# Fitting a minibinder to the ArsR helix-turn-helix domain

This site posed a problem of mixed chemistry. Serine hydroxyls and charges of both signs lay among cysteines, a valine and aromatic rings, so a binder had to cover nonpolar patches while offering partners to the polar groups it removed from water. The target was the HTH arsR-type domain of the putative arsenical resistance operon repressor ArsR from Halobacterium salinarum.

Target sequence: AGGPALEADVGVLSALANETRYKIIRILHIAGEELCVCEFSPLLDVSDSAISHSLSQLTEAGLVTRRKDGKWRKYQTTMRGDALLVALNGSRR

Starting 94-residue minibinder: NPNDAWVADLGDFEKAQILFSAVAKGEEDYEAVSRLLIEESDDPDIRELARDIVEAAKSGDPKAALARIIEKYEGKFEAEFIRHLRAALDRALQ

A model of the two together, with the target as the first chain:
Amino acid sequence: AGGPALEADVGVLSALANETRYKIIRILHIAGEELCVCEFSPLLDVSDSAISHSLSQLTEAGLVTRRKDGKWRKYQTTMRGDALLVALNGSRR
Amino acid sequence: NPNDAWVADLGDFEKAQILFSAVAKGEEDYEAVSRLLIEESDDPDIRELARDIVEAAKSGDPKAALARIIEKYEGKFEAEFIRHLRAALDRALQ
């Protein structure tokens, strides 16, 4: 049956099941450092609002962390986010 | 809009960049972020910047007005933030 672990796993998979969100977390994973929203703008064909909303969704799913840095918000992958991307890459058919 | 709750958690620079970029591109979906900056930011320079950007959106030439905004605020905020605003305007001018 269901439970907290099942719901958490479904939430994570749902967060990744979107082209924009997947591109964003992949960019963060490759960068290996914190980025702000504006650094995604030249890399993606979506609005800055859509990028920021996607980052919030990834953060809520535990795949990205957001750090307050004065008037900035900086983002980077969590260990879980990195591990899932490694798994997807290593299991690619 | 309930779907805009995530905007409230953004930093002032992130909100300002969203607002600036939307106006530069002629997008109309920036009202929530502009309201949050104008009404809730603790920094009066950020509030003034947000008001200036909204006025630029209403002008006959928003991109020209945004260029003047960058010059007005250069030196008042971190250089990195100003560079990102300039880059957003440059992309909209292409």
């Amino acid at each position: 049956a269901g439970g907290p672990a099942l719901e958490a796993d479904v939430g994570v998979l749902s967060a990744l099941a979107n082209e924009t969100r997947y591109k964003i977390i992949r960019i963060l994973h490759i960068a290996g450092e914190e980025l702000c929203v504006c650094e995604f703008s030249p890399l993606l064909d979506v609005s800055d609002s859509a990028i920021s909303h996607s980052l919030s969704q990834l953060t809520e799913a535990g795949l990205v962390t957001r750090r307050k840095d004065g008037k900035w918000r900086k983002y980077q992958t969590t260990m879980r986010g990195d591990a899932l991307l490694v798994a997807l890459n290593g299991s690619r058919r | 809009n309930p779907n805009d709750a995530w905007v409230a958690d953004l930093g002032d620079f992130e909100k300002a960049q969203i607002l600036f970029s939307a106006v530069a591109k002629g997008e109309e979906d920036y009202e929530a972020v502009s309201r949050l900056l104008i009404e809730e930011s603790d920094d009066p320079d950020i509030r003034e910047l947000a008001r200036d950007i909204v006025e630029a959106a209403k002008s006959g030439d928003p991109k020209a007005a945004l260029a003047r905004i960058i010059e007005k605020y250069e030196g008042k905020f971190e250089a990195e933030f100003i560079r990102h605003l300039r880059a957003a305007l440059d992309r909209a001018l292409q």

All structures and changes in binding described here were predicted by computation, and none was measured. Each mutant was built from and compared with the baseline, meaning the best design up to that point.

## Around the target's Trp72 and Cys38

E78L, in the binder loop before helix 6, was predicted to destabilize the complex greatly. The binder's Glu78 had rested against the target's Trp72 and formed a hydrogen bond with it. Leucine could offer an indole ring nonpolar surface, but its side chain could not accept a hydrogen bond. That loss was a plausible cause, although the mutant gave no reliable bound structure in which to check it. Glu78 stayed.

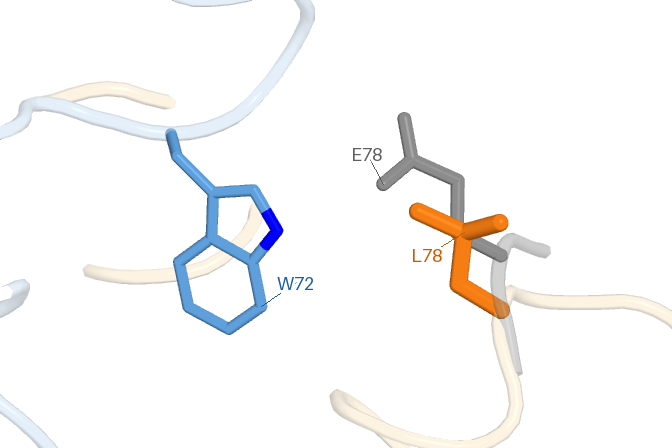
E78L is shown beside the target's Trp72, with the old side chain in gray, the new one in orange and the target residue in blue. Throughout, dashed lines are the polar contacts of just the one model drawn; a bond that most other predictions lack is treated as absent in the text.

F13Y and Q17F, made together in binder helix 2, gave much stronger predicted binding. Tyr13 did what phenylalanine had done, lying against the target's Lys71 and Trp72 and keeping a backbone-to-backbone hydrogen bond with Lys71. Gln17 had touched only the target's Cys38, whereas Phe17 also reached Ser41 and Asp48. Nearby, the binder's Glu14 gave up hydrogen bonds to the target's Ser52 and Tyr75, settled against Trp72 and Arg73, and bonded to the Arg73 backbone.

The broader coverage by the Phe17 ring was an appealing explanation, but neither edit was tested alone, so the credit belonged to the pair. Both entered the baseline.

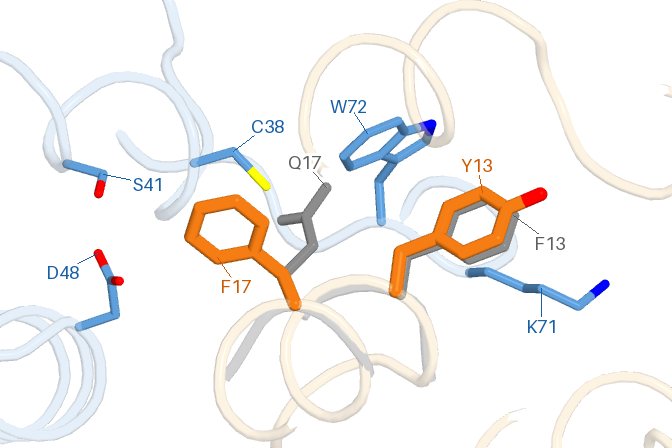
F13Y and Q17F are shown with the target's Cys38, Ser41, Asp48, Lys71 and Trp72.

A79P, at the beginning of binder helix 6, left predicted affinity about the same. Neither residue made lasting contact with the target, and proline is often tolerated in a helix's first turn, where its missing amide hydrogen costs little. The binder's Glu14 lost its contact with the target's Trp72 and its bond to the Arg73 backbone, with no evident penalty. The edit was not kept.

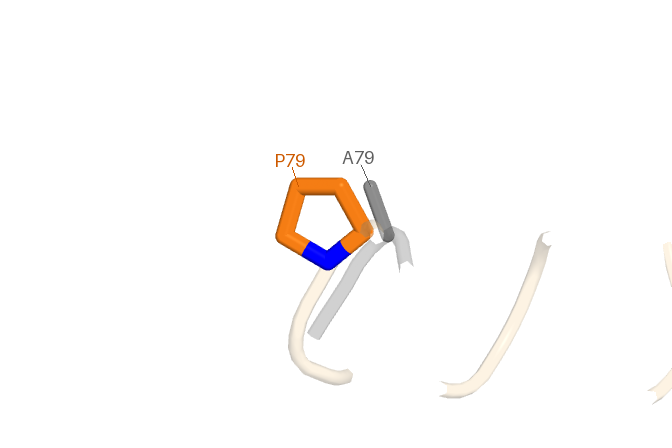
A79P is shown with no target residue near enough to draw.

## The target's charged residues Arg66 and Glu39

With D9Q, in binder helix 1, predicted binding was essentially unchanged. Asp9 had formed a salt bridge with the target's Arg66, and Gln9 replaced it with a neutral hydrogen bond and close contact. The backbone hydrogen bond to the target's Arg73 survived. This suggested that a polar partner could serve Arg66 about as well as a charged one. The baseline retained Asp9.

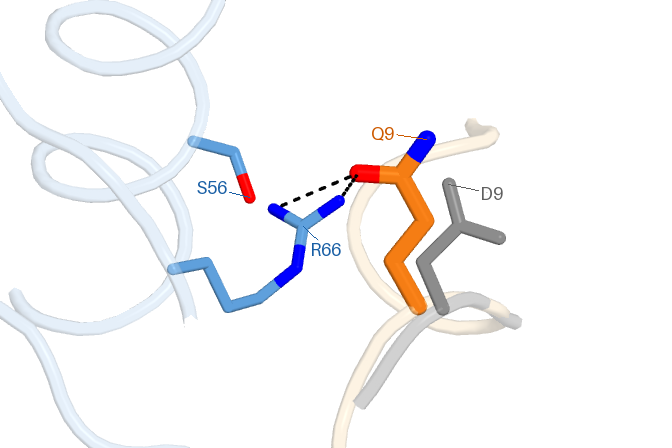
D9Q is shown with the target's Ser56 and Arg66.

H84R, in binder helix 6, made predicted affinity fall. His84 had sat against the target's Cys38 and Trp72. Arginine kept the Cys38 contact and gained a salt bridge with the target's Glu39, but left Trp72. The binder's Glu14 also swung from the target's Trp72 back to Ser52 and Tyr75, while the binder's Leu10 lost touch with Ser52. The new charge pair apparently did not repay the lost ring contact and these rearrangements, and His84 remained.

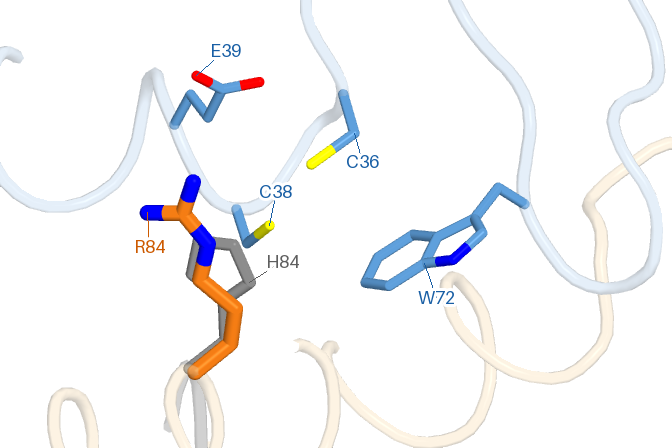
H84R is shown among the target's Cys36, Cys38, Glu39 and Trp72.

## The target's Ser52 and Tyr75, and the binder's scaffold

L10E, in the loop between binder helices 1 and 2, was predicted to stabilize the complex greatly. Leu10 had simply leaned on the target's Ser52. Glu10 lay against both Ser52 and Tyr75 and formed hydrogen bonds with them. These were the target residues that the binder's Glu14 had stopped bonding to earlier, so the new carboxylate probably supplied an acceptor for hydroxyls that leucine could not satisfy. The edit was carried forward.

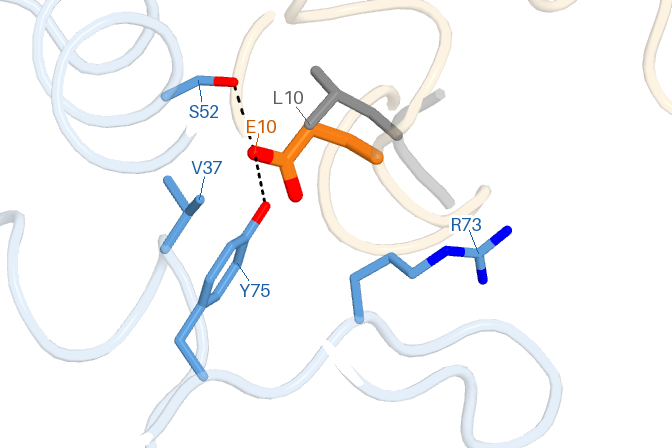
L10E is shown with the target's Val37, Ser52, Arg73 and Tyr75.

A8P, in binder helix 1, weakened predicted binding. Ala8 had made no persistent contact, and Pro8 only grazed the target's Ser52. Around it, the binder's Trp6 moved from the target's Ser52 to Ser56, the binder's Asn3 bonded to the target's His53, and the binder's Ile18 came away from the target's Ser49. Proline late in a helix may have distorted the backbone and displaced its neighbours. Ala8 was retained.

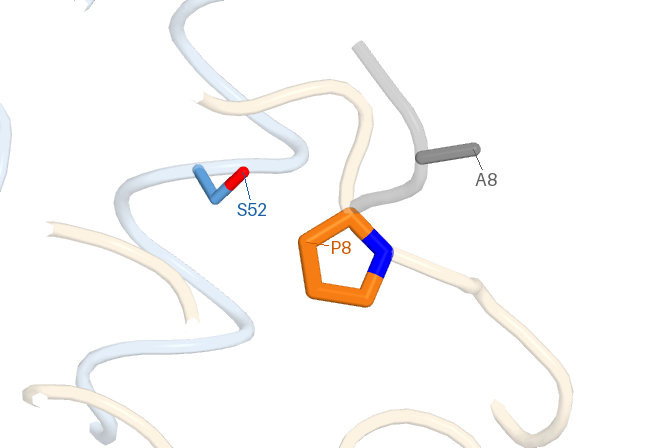
A8P is shown near the target's Ser52, with the old binder superimposed on the new pose.

R35K, in binder helix 3, had no appreciable effect on predicted affinity. Neither side chain engaged the target steadily, and the swap preserved the positive charge. The binder's Trp6 traded contact with the target's Ser52 for a hydrogen bond to His53, and the binder's Ile18 reached the target's Val37, but these shifts brought no net gain. The baseline stayed as it was.

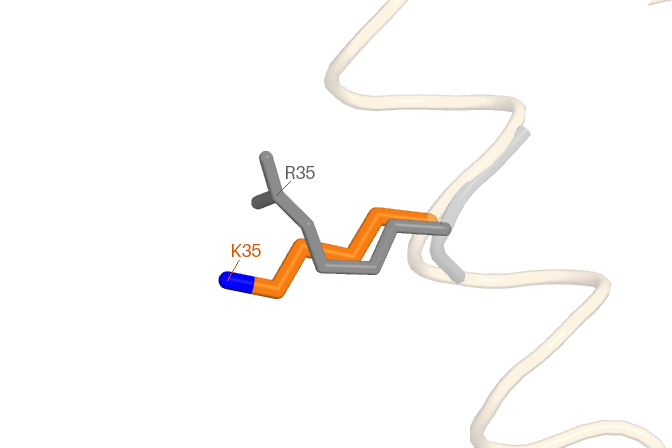
R35K is shown without target residues, as none lay close enough.

## Along the target helix carrying Asp48 and Ser52

After S21H, in binder helix 2, predicted affinity rose slightly. Serine and histidine each formed a hydrogen bond with the target's Asp48. Meanwhile, the binder's Lys25 lost a salt bridge to that aspartate, and the binder's Ile18 lost contact with the target's Ser49. Histidine may have reached the carboxylate with better geometry, but the contacts did not explain the small gain. His21 joined the baseline.

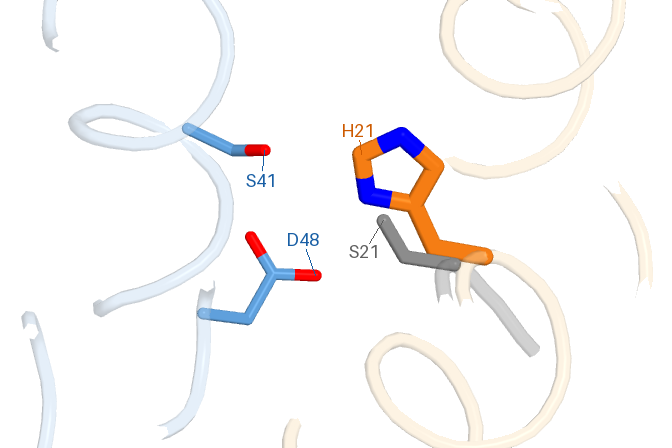
S21H is shown with the target's Ser41 and Asp48.

E10L, which restored the original residue in the binder's first loop, made predicted binding much weaker. Leucine still touched the target's Ser52, but the hydrogen bonds to Ser52 and Tyr75 disappeared, along with all contact with the tyrosine. A new salt bridge from the binder's Asp9 to the target's Arg73 did not compensate. Forward and reverse edits thus agreed, supporting the idea that these hydroxyls needed a polar partner. Glu10 was kept.

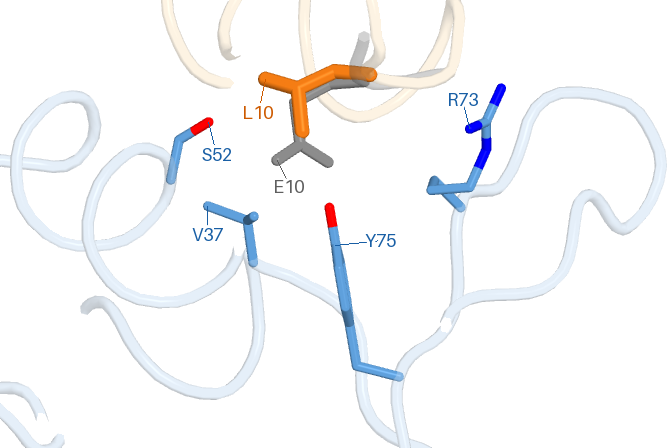
E10L is shown beside the target's Val37, Ser52, Arg73 and Tyr75.

For E14Y, in binder helix 2, predicted affinity fell sharply. Glu14 had fitted among the target's Cys36, Val37, Trp72 and Arg73, bonding to the Arg73 backbone. Tyrosine lay instead against Val37, Cys38 and Asp48, and bonded to the Asp48 backbone. Despite some new contacts elsewhere, the binder's Asp9, Glu10 and Ile18 all lost packing against the target. The ring was probably too bulky for the glutamate's niche and could not reproduce its backbone bond. The edit was dropped.

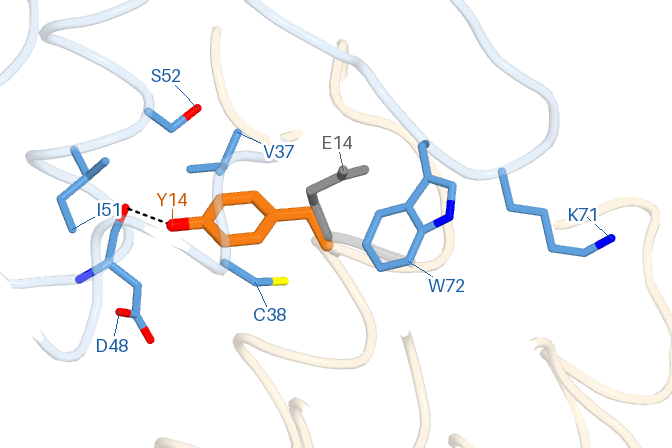
E14Y is shown with the target's Val37, Cys38, Asp48, Ile51, Ser52, Lys71 and Trp72.

A8P in helix 1, combined with E28P in a binder loop, left the predicted stability of the complex about level. Pro8 rested on the target's Ser52, which the binder's Trp6 no longer lay against, and the binder's Asp9 switched its salt bridge from the target's Arg66 to Arg73. Binder position 28 had no lasting target contact before or after.

A8P alone had weakened predicted binding, so Pro28 might have offset that cost by stiffening its loop. However, the baseline had also acquired His21 in between, which left the cause unresolved. Neither proline was adopted.

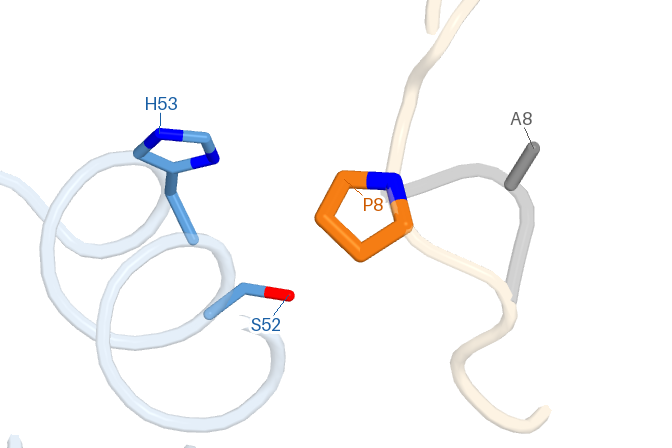
A8P is shown with the target's Ser52 and His53.

H21R, in binder helix 2, was predicted to destabilize the complex. In place of histidine's hydrogen bond to the target's Asp48, arginine formed a salt bridge and lay across Ser41 and Asp48. The binder's Phe17 lost its own contact with Asp48, suggesting that the longer side chain competed with its neighbour for the same surface. As at binder position 84, an added charge pair came with lost ring packing. His21 stayed.

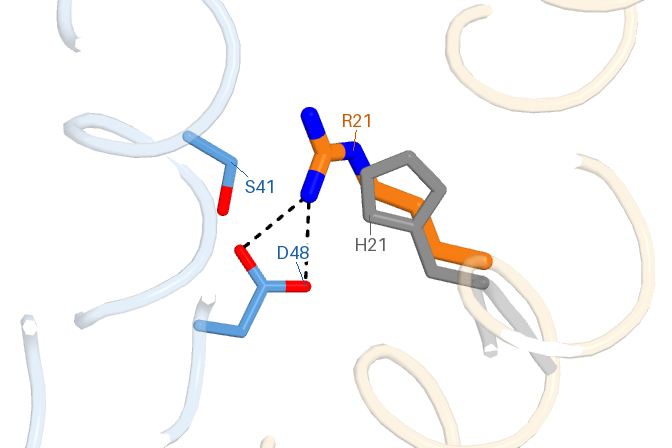
H21R is shown beside the target's Ser41 and Asp48.

E10N and E78F, in separate binder loops, together gave far weaker predicted binding. Glu10 had bonded to the target's Ser52 and Tyr75, and Glu78 to the target's Trp72, but the mutant could not be placed on the target with confidence. Asparagine was shorter and uncharged, and the phenylalanine ring lacked a conventional hydrogen bond acceptor. Replacing either glutamate had been costly before, so either edit or both could have been responsible. Neither was kept.

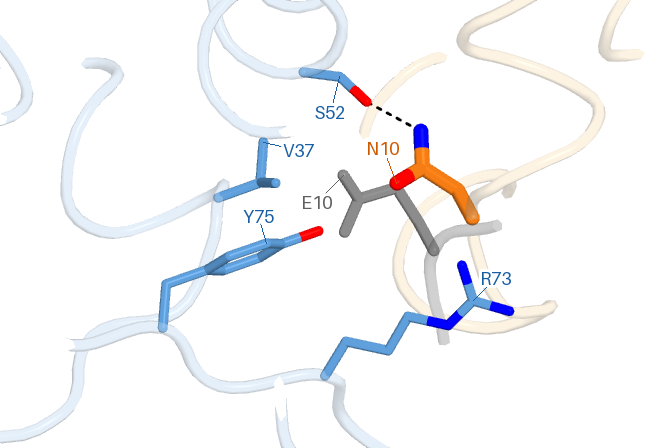
E10N is shown with the target's Val37, Ser52, Arg73 and Tyr75.

## The interface as a whole

The best design carried L10E, F13Y, Q17F and S21H. Its interface was modelled with confidence, and its predicted binding was much stronger than that of the starting design.

Final sequence: NPNDAWVADEGDYEKAFILFHAVAKGEEDYEAVSRLLIEESDDPDIRELARDIVEAAKSGDPKAALARIIEKYEGKFEAEFIRHLRAALDRALQ

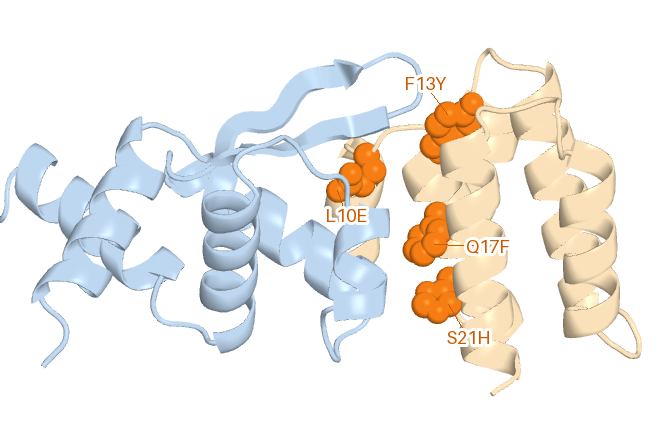
The whole final complex is shown with the target in pale blue, the binder in pale orange and the side chains that differ from the start as orange spheres.

The predictions favored glutamates placed beside particular hydrogen bond donors. The clearest case was binder position 10, facing the target's Ser52 and Tyr75. Glutamate was also preferred at binder position 14, against the target's Arg73 backbone, and at position 78, beside the target's Trp72.

Rings were favored around these polar contacts. The binder's Tyr13 and Phe17, supported only as a pair, covered the target's Lys71 and Trp72 and its Cys38, Ser41 and Asp48 patch. Histidine suited binder position 84 better than arginine, and had a slight edge over serine at position 21. Binder position 9 accepted either aspartate or glutamine opposite the target's Arg66. Other interface residues, including the binder's Trp6, Asp43 and Phe81, were never varied, so their preferences remained unknown.

The predictions argued against leucine at binder positions 10 and 78, tyrosine at 14, proline on its own at 8, and arginine at 21 or 84, where a new salt bridge came at the expense of existing packing.